Mutational analysis of a minibinder against a Pseudomonas DUF3077 protein

Target, a DUF3077 domain-containing protein from Pseudomonas: MSAQQVPVAAGHTGLGNHDLAVGMLEGYIKSMSDPDCSAVAVRSSANTALMIFRALSIISATEDADYTERLNHAYELRKGRAA

Starting binder, 63 residues: MSEEKELVEELVELAKEYGEEAAEIVKEAFEAVLNEEEYYKYFPKGRRKGFIKRFIKILKSKK

Modelled complex:
């Protein structure tokens, strides 16, 4: 029996769900620095996205932790500077 | 049935292809989004449909 015919390499083409999810999360981090965007709304949207992408294994646990830290940092900078 | 509820149902069906336990997490997350009291607390006015549609697009993308 040869290895399963679907060679693992054949699935690496174009933008997939991981790349789109990362783009969405990066957009939320950028929006956190935008004074015209609600920090609370951005944080809520981003946390929902992280939970879903992690549950679906679209992002890794490491990516989830890294994005969580980056979002928290951006949120705190926003709040500290606005004081 | 509202358009948001139909979109959430579509999203949950897509999520089942990733796994039934994961689909339940998605369902619970968006039931909170559909809750009117929490909608305005966590999400800007008028953005609920677009937020759900972004996830639908992502889940339809190839892995």
């Amino acid at each position: 029996m040869s290895a399963q015919q679907v060679p693992v390499a054949a699935g690496h083409t174009g933008l997939g769900n991981h790349d789109l999810a990362v783009g969405m999360l990066e957009g939320y981090i950028k929006s956190m620095s935008d004074p015209d965007c609600s920090a609370v709304a951005v944080r809520s949207s981003a946390n929902t996205a992280l939970m879903i992408f992690r549950a679906l294994s679209i992002i890794s646990a490491t990516e989830d932790a890294d994005y969580t830290e980056r979002l928290n940092h951006a949120y705190e900078l926003r709040k500290g500077r606005a004081a | 049935m509202s358009e948001e509820k139909e979109l959430v149902e579509e999203l949950v069906e897509l999520a089942k292809e990733y796994g039934e336990e994961a689909a339940e997490i998605v369902k619970e997350a968006f039931e909170a989004v559909l809750n009117e009291e929490e909608y305005y607390k966590y999400f800007p006015k008028g953005r609920r449909k677009g937020f759900i549609k972004r996830f639908i697009k992502i889940l339809k993308s190839k892995k």

The site was a largely helical, hydrophobic surface of the target. In the starting complex, binder helix 2 lay against target I52, A55 and L56, and helix 4 covered target L20, M24 and F53. Target N17 made hydrogen bonds at one end, while target A41, S44 and S45 met binder helix 3 and the following loop at the other. All structures and binding effects described here were computed, not measured. Each variant was built on, and compared with, the best binder so far, called the template.

(1) Y18V, S61Q and K62Q placed the binder in a much weaker predicted affinity class. Binder Y18 had hydrogen-bonded to target N17 and rested on target L56 and I58, while binder S61 and the K62 backbone also met that asparagine. Valine lacks tyrosine's reach and hydroxyl, which may have mattered, but the variant could not be modelled reliably on the target. The starting binder remained the template.

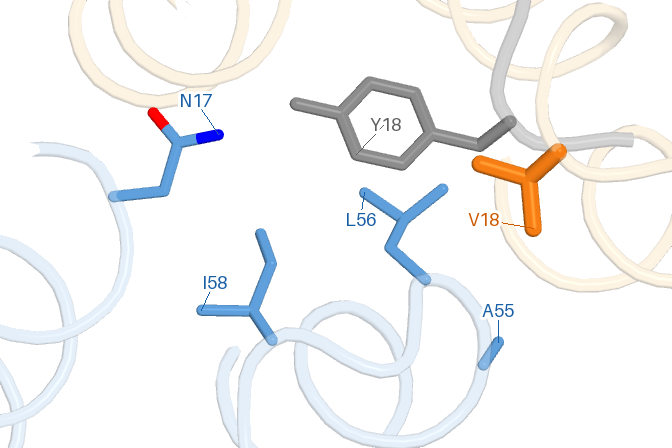
Y18V beside target N17, L56 and I58, with the old side chain in gray, the new in orange and target residues in blue. In every panel, a dashed line is a polar contact in that particular model; a bond that most other predictions lack is treated as absent in the text.

(2) In silico, F30V, E38D and Y42N raised affinity for the target. Binder N42, in helix 3, gave up the tyrosine's contact with target S44 and hydrogen-bonded to target S38, while binder D38 grazed target V40. The smaller V30 kept little contact with target I52, but its helix 2 neighbors gained: A29 reached target M51, and V33 reached target S44 and T48. Removing two bulky rings may have let this helix settle closer. The variant became the template.

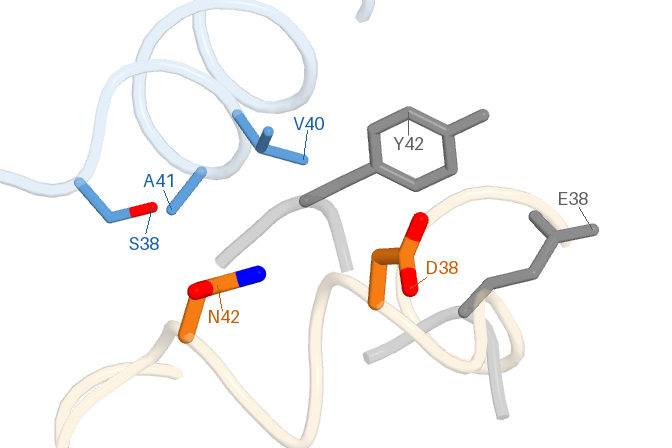
Y42N and E38D near target S38, V40 and A41.

(3) V33F, F55L and S61A likely made the binder tighter than the template. The ring of binder F33 added target S45 to the valine's contacts. In helix 4, L55 kept target M24 and F53 but released target A49 and I52, while binder F51 gained target Y28 and binder I58 gained target A21 and M24. A smaller residue at 55 plausibly let its neighbors approach. Binder A61 sat against target G16 and N17. All three mutations were carried forward.

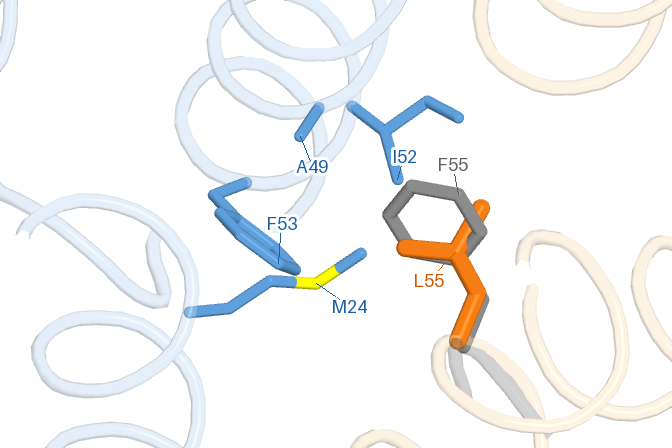
F55L among target M24, A49, I52 and F53.

(4) V26A, A29Y and F43Y marked a large predicted regression from the template. Binder V26 had contacted target I52 and L56, A29 had met target M51, and F43 had met target A41. The binder shifted, and none of the replacements held a steady contact. Shrinking one residue of helix 2 while enlarging another a turn away may have spoiled its fit.

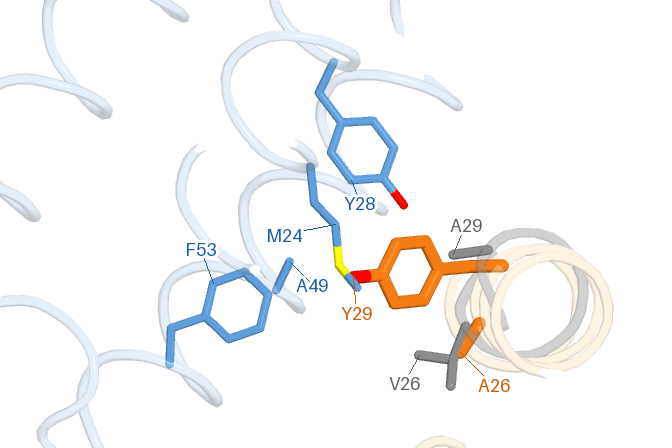
A29Y and V26A, shown with target M24, Y28, A49 and F53.

(5) With A22V, A29T, F33L and R54Y, predicted affinity was severely compromised. Three mutations fell along helix 2, which faced the target from S44 to L56, and the fourth replaced the binder arginine lying on target M24. Valine and threonine favor helices less than alanine does, a possible cost here, but no dependable complex emerged to show what had changed.

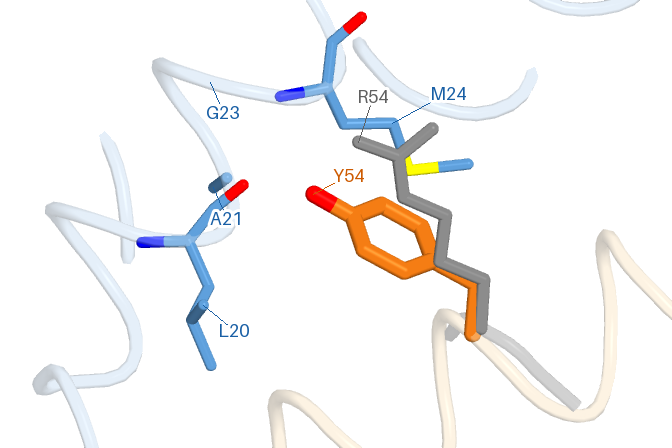
R54Y near target L20, A21, G23 and M24.

(6) I25A, A32L, F33V and A61E were computed to lower affinity sharply. Binder A25 hardly reached target A55, V33 lost target S45, and L32 made no stable contact. Binder E61 added target L20 and a backbone-mediated hydrogen bond to target N17, and binder Y39 gained a hydrogen bond to target S45. These gains apparently did not offset the thinner packing along helix 2.

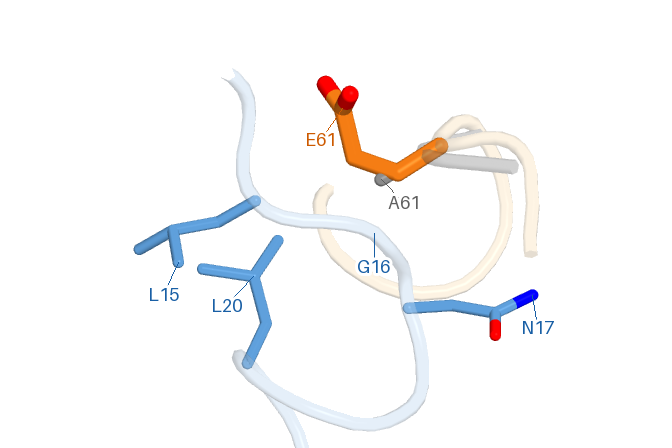
A61E beside target L15, G16, N17 and L20.

(7) A22L, F43T, F51Q and L59V likely made a far looser binder. Binder F51 had spanned target M24, Y28, S45, T48 and A49, a broad patch that a polar glutamine would be expected to cover poorly. Binder F43 and L59, which had met target A41 and L56 respectively, also became smaller. The variant's position was too uncertain to assign new contacts.

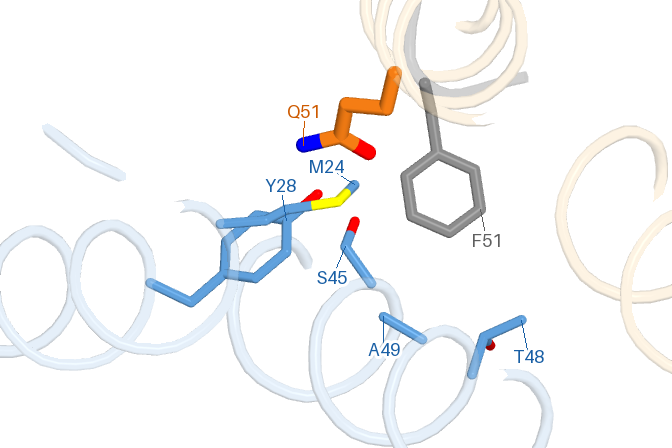
F51Q with target M24, Y28, S45, T48 and A49.

(8) A22K, Y39V, F43L and I52L were a predicted improvement on the template. Where binder A22 had only brushed target A55 and L56, lysine lay against both, presumably using the hydrocarbon part of its side chain. Binder L43 preserved the contact with target A41, V39 grazed target S44, and N42 gained target V40. Binder position 52 had no steady contact before or after. The four were adopted together, their individual contributions unresolved.

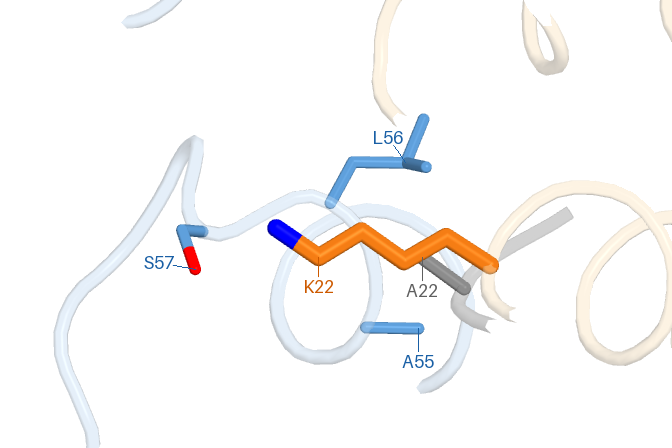
A22K beside target A55, L56 and S57.

(9) I25V, L43Q, I58P and K63Q moved the binder to a weaker predicted class. Binder I58 had touched target N17, L20, A21, M24 and F53; proline kept only L20 and F53 and may also have distorted helix 4. Binder Q43 left target A41, and binder D38 and N42 both lost target V40. Binder V25 still met target A55, and position 63 stayed peripheral.

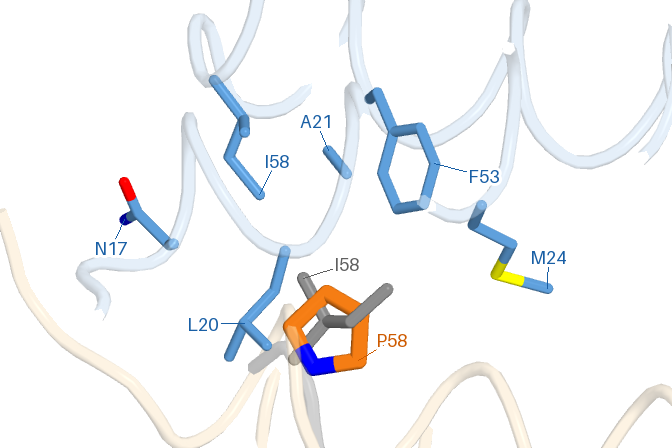
I58P among target N17, L20, A21, M24 and F53.

(10) In silico, F33Y, F51A, K57E and A61M greatly reduced affinity. Binder Y33 kept the phenylalanine's contacts and added a hydrogen bond to target S45. Binder A51, however, lost target S45 and T48 and scarcely reached target M24 and Y28, making the missing ring the likeliest cause. Binder E57 had no steady partner, and M61 exchanged target G16 for L20.

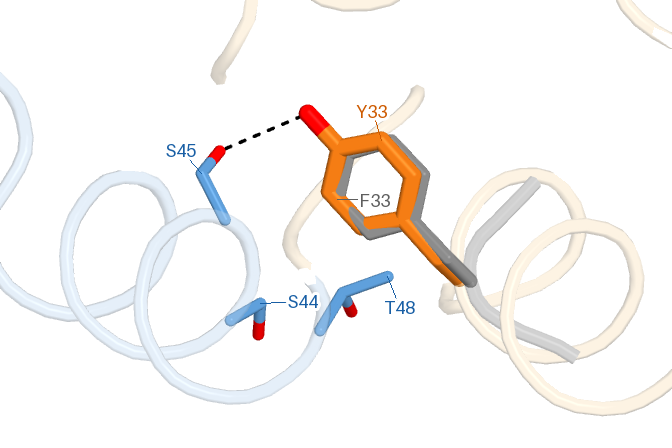
F33Y beside target S44, S45 and T48.

(11) R54F, L55F and K63Y likely left the binder much looser than the template. The restored binder F55 regained target A49 and I52, but binder I58 lost target A21 and M24, reversing the trade seen in variant 3. The larger ring may have propped helix 4 away from the surface. Binder F54 met target M24 as arginine had, Y63 found no stable partner, and N42 lost target V40.

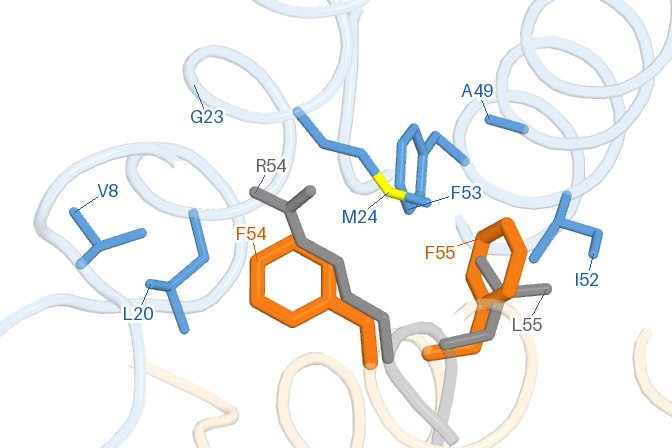
L55F and R54F near target M24, A49, I52 and F53.

(12) Y18N, A29I and F33L represented a predicted step back from the template. Binder N18 retained target L56 but lost target I58 and the hydrogen bond to target N17, while binder L33 lost target S45. Binder I29 added target T48 and I52, yet binder I25 left target A55. The contacts lost with the two aromatic rings probably outweighed the gains.

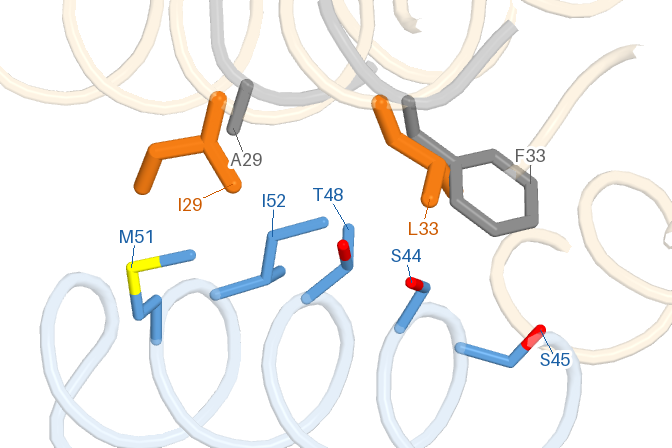
F33L and A29I with target S44, S45, T48, M51 and I52.

(13) For V26Y, E36A and R54K, predicted affinity was heavily impaired. Binder V26 had fitted against target I52 and L56, where tyrosine may have been too large. Alanine also could not reproduce the hydrogen bond from binder E36 to target S44, whereas lysine at 54 conserved the charge. Without a credible bound model, these explanations remained tentative.

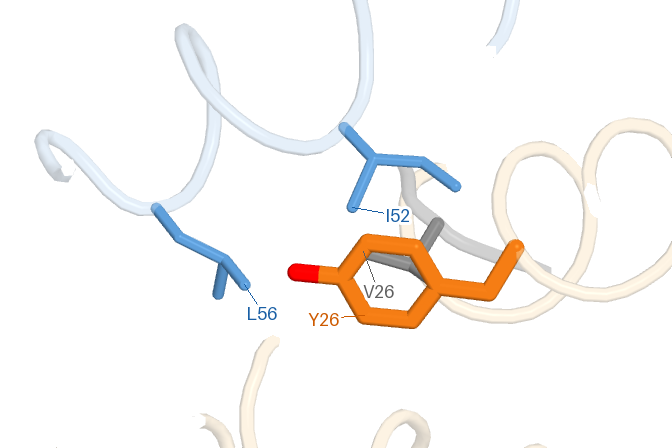
V26Y beside target I52 and L56.

(14) Computation indicated that D38E, A61L and K62Y should lower affinity. Binder K62 had formed a backbone-to-backbone hydrogen bond with target N17, but Y62 only skimmed that residue. Since such a bond needs no particular side chain, its loss suggested that the binder's tail had moved. Binder L61 added target L20, and E38 kept target V40.

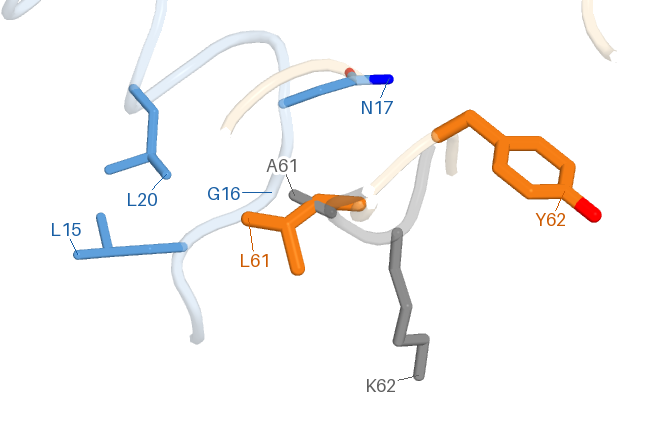
A61L and K62Y near target L15, G16, N17 and L20.

(15) K22T, R54W and K63I likely loosened binding relative to the template. The shorter binder T22 kept target A55 but lost target L56, consistent with a benefit from lysine's reach. Binder W54 met target M24 without finding further partners for its large ring, and I63 lost the lysine's faint contact with target N17.

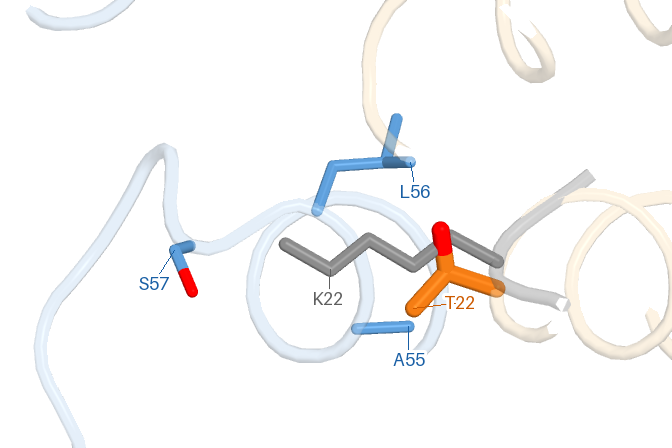
K22T beside target A55, L56 and S57.

(16) K22Y, F51H, I58D and A61K amounted to a major predicted regression. Two broadly contacting hydrophobic residues of binder helix 4 became polar or charged. Aspartate at 58 would be costly to bury against target L20, M24 and F53, though the modelling gave no trustworthy placement from which to judge.

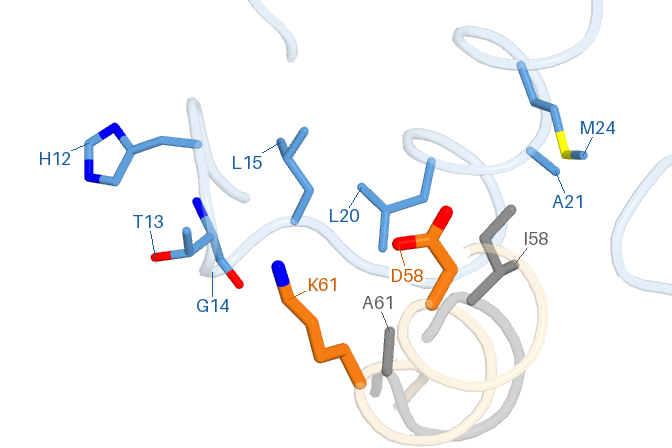
I58D and A61K near target L15, L20, A21 and M24.

(17) With I25L, R54K and K57L, the predicted affinity class was essentially unaltered. Binder L25 still met target A55, and K54 still met target M24, as expected of conservative replacements. Binder L57 lost only a marginal contact with target L20. This tolerance suggested that R54K was not the main liability in variant 13. The template was retained.

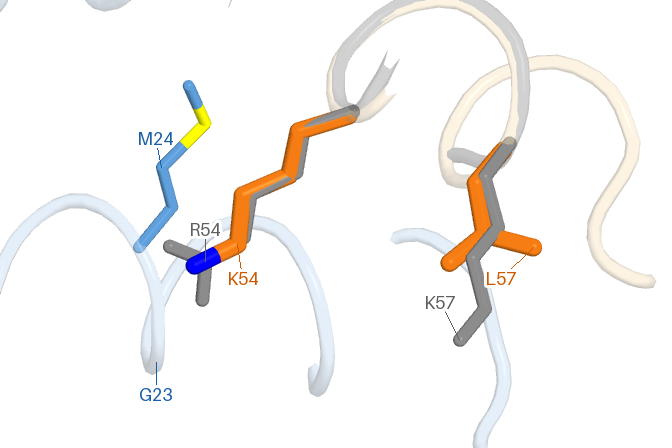
R54K and K57L near target G23 and M24.

(18) In silico, F33V, D38E and L52I reduced affinity for the target. Binder V33 again failed to reach target S45, and E38 lost target V40; binder position 52 remained out of contact. Binder A29, N42 and L43 also lost target M51, V40 and A41, respectively, suggesting that this whole end of the interface had loosened.

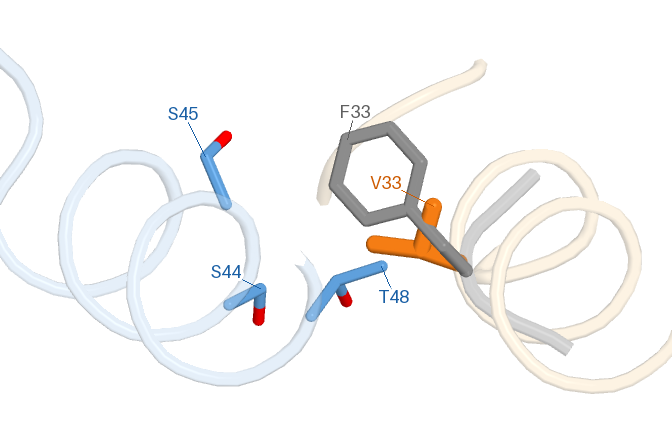
F33V beside target S44, S45 and T48.

(19) A15M, F33K and N42F likely made the binder far weaker than the template. Binder M15, in helix 1, improved on alanine's slight contact with target L56. However, binder K33 lost target S44 and brought a charge to the site of the ring, while F42 lost target V40. Binder I25, D38 and F51 also shed contacts, pointing to a wider disturbance.

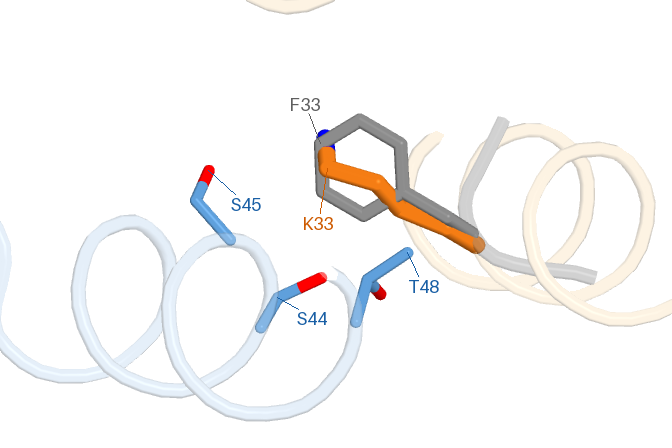
F33K beside target S44, S45 and T48.

Variant 8 was the best overall, combining its mutations with those of variants 2 and 3. It had a confidently modelled interface and was predicted to bind far better than the starting design.

Final binder: MSEEKELVEELVELAKEYGEEKAEIVKEAVEAFLNEEDVYKNLPKGRRKGFLKRLIKILKAKK

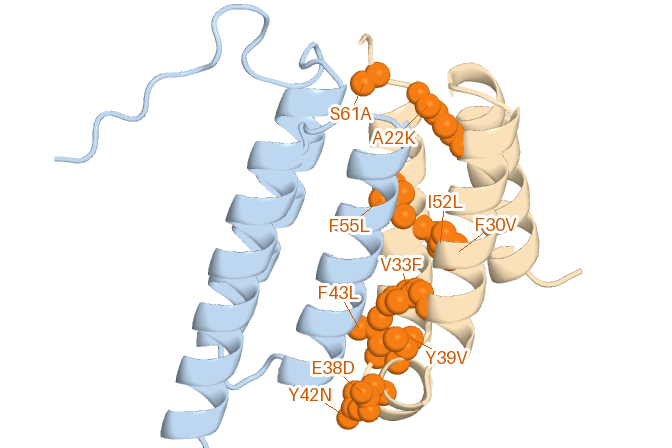
The final complex, with the target in pale blue, the binder in pale orange and side chains that differ from the start as orange spheres.

Because mutations always came in groups, the preferences of single positions were inferred. On binder helix 4, the predictions favored a hydrophobic set of F51, L55 and I58 over target L20, M24, Y28 and F53, with leucine preferred to the bulkier phenylalanine at 55. On helix 2, they favored the ring of F33 over target S44, S45 and T48, compact V26 and A29 against target M51, I52 and L56, and the long K22 across target A55 and L56. At the ends, they favored binder Y18, a small A61 and the K62 backbone around target N17, and short, polar D38 and N42 beside target V40.

Conservative changes at binder 25 and 54 appeared tolerable. The predictions disfavored small or polar residues at binder 51, proline or charge at 58, loss of the ring at 18 or 33, and added bulk at 26, 29 or 61. They also argued against gaining a peripheral contact or hydrogen bond at the expense of the central hydrophobic packing.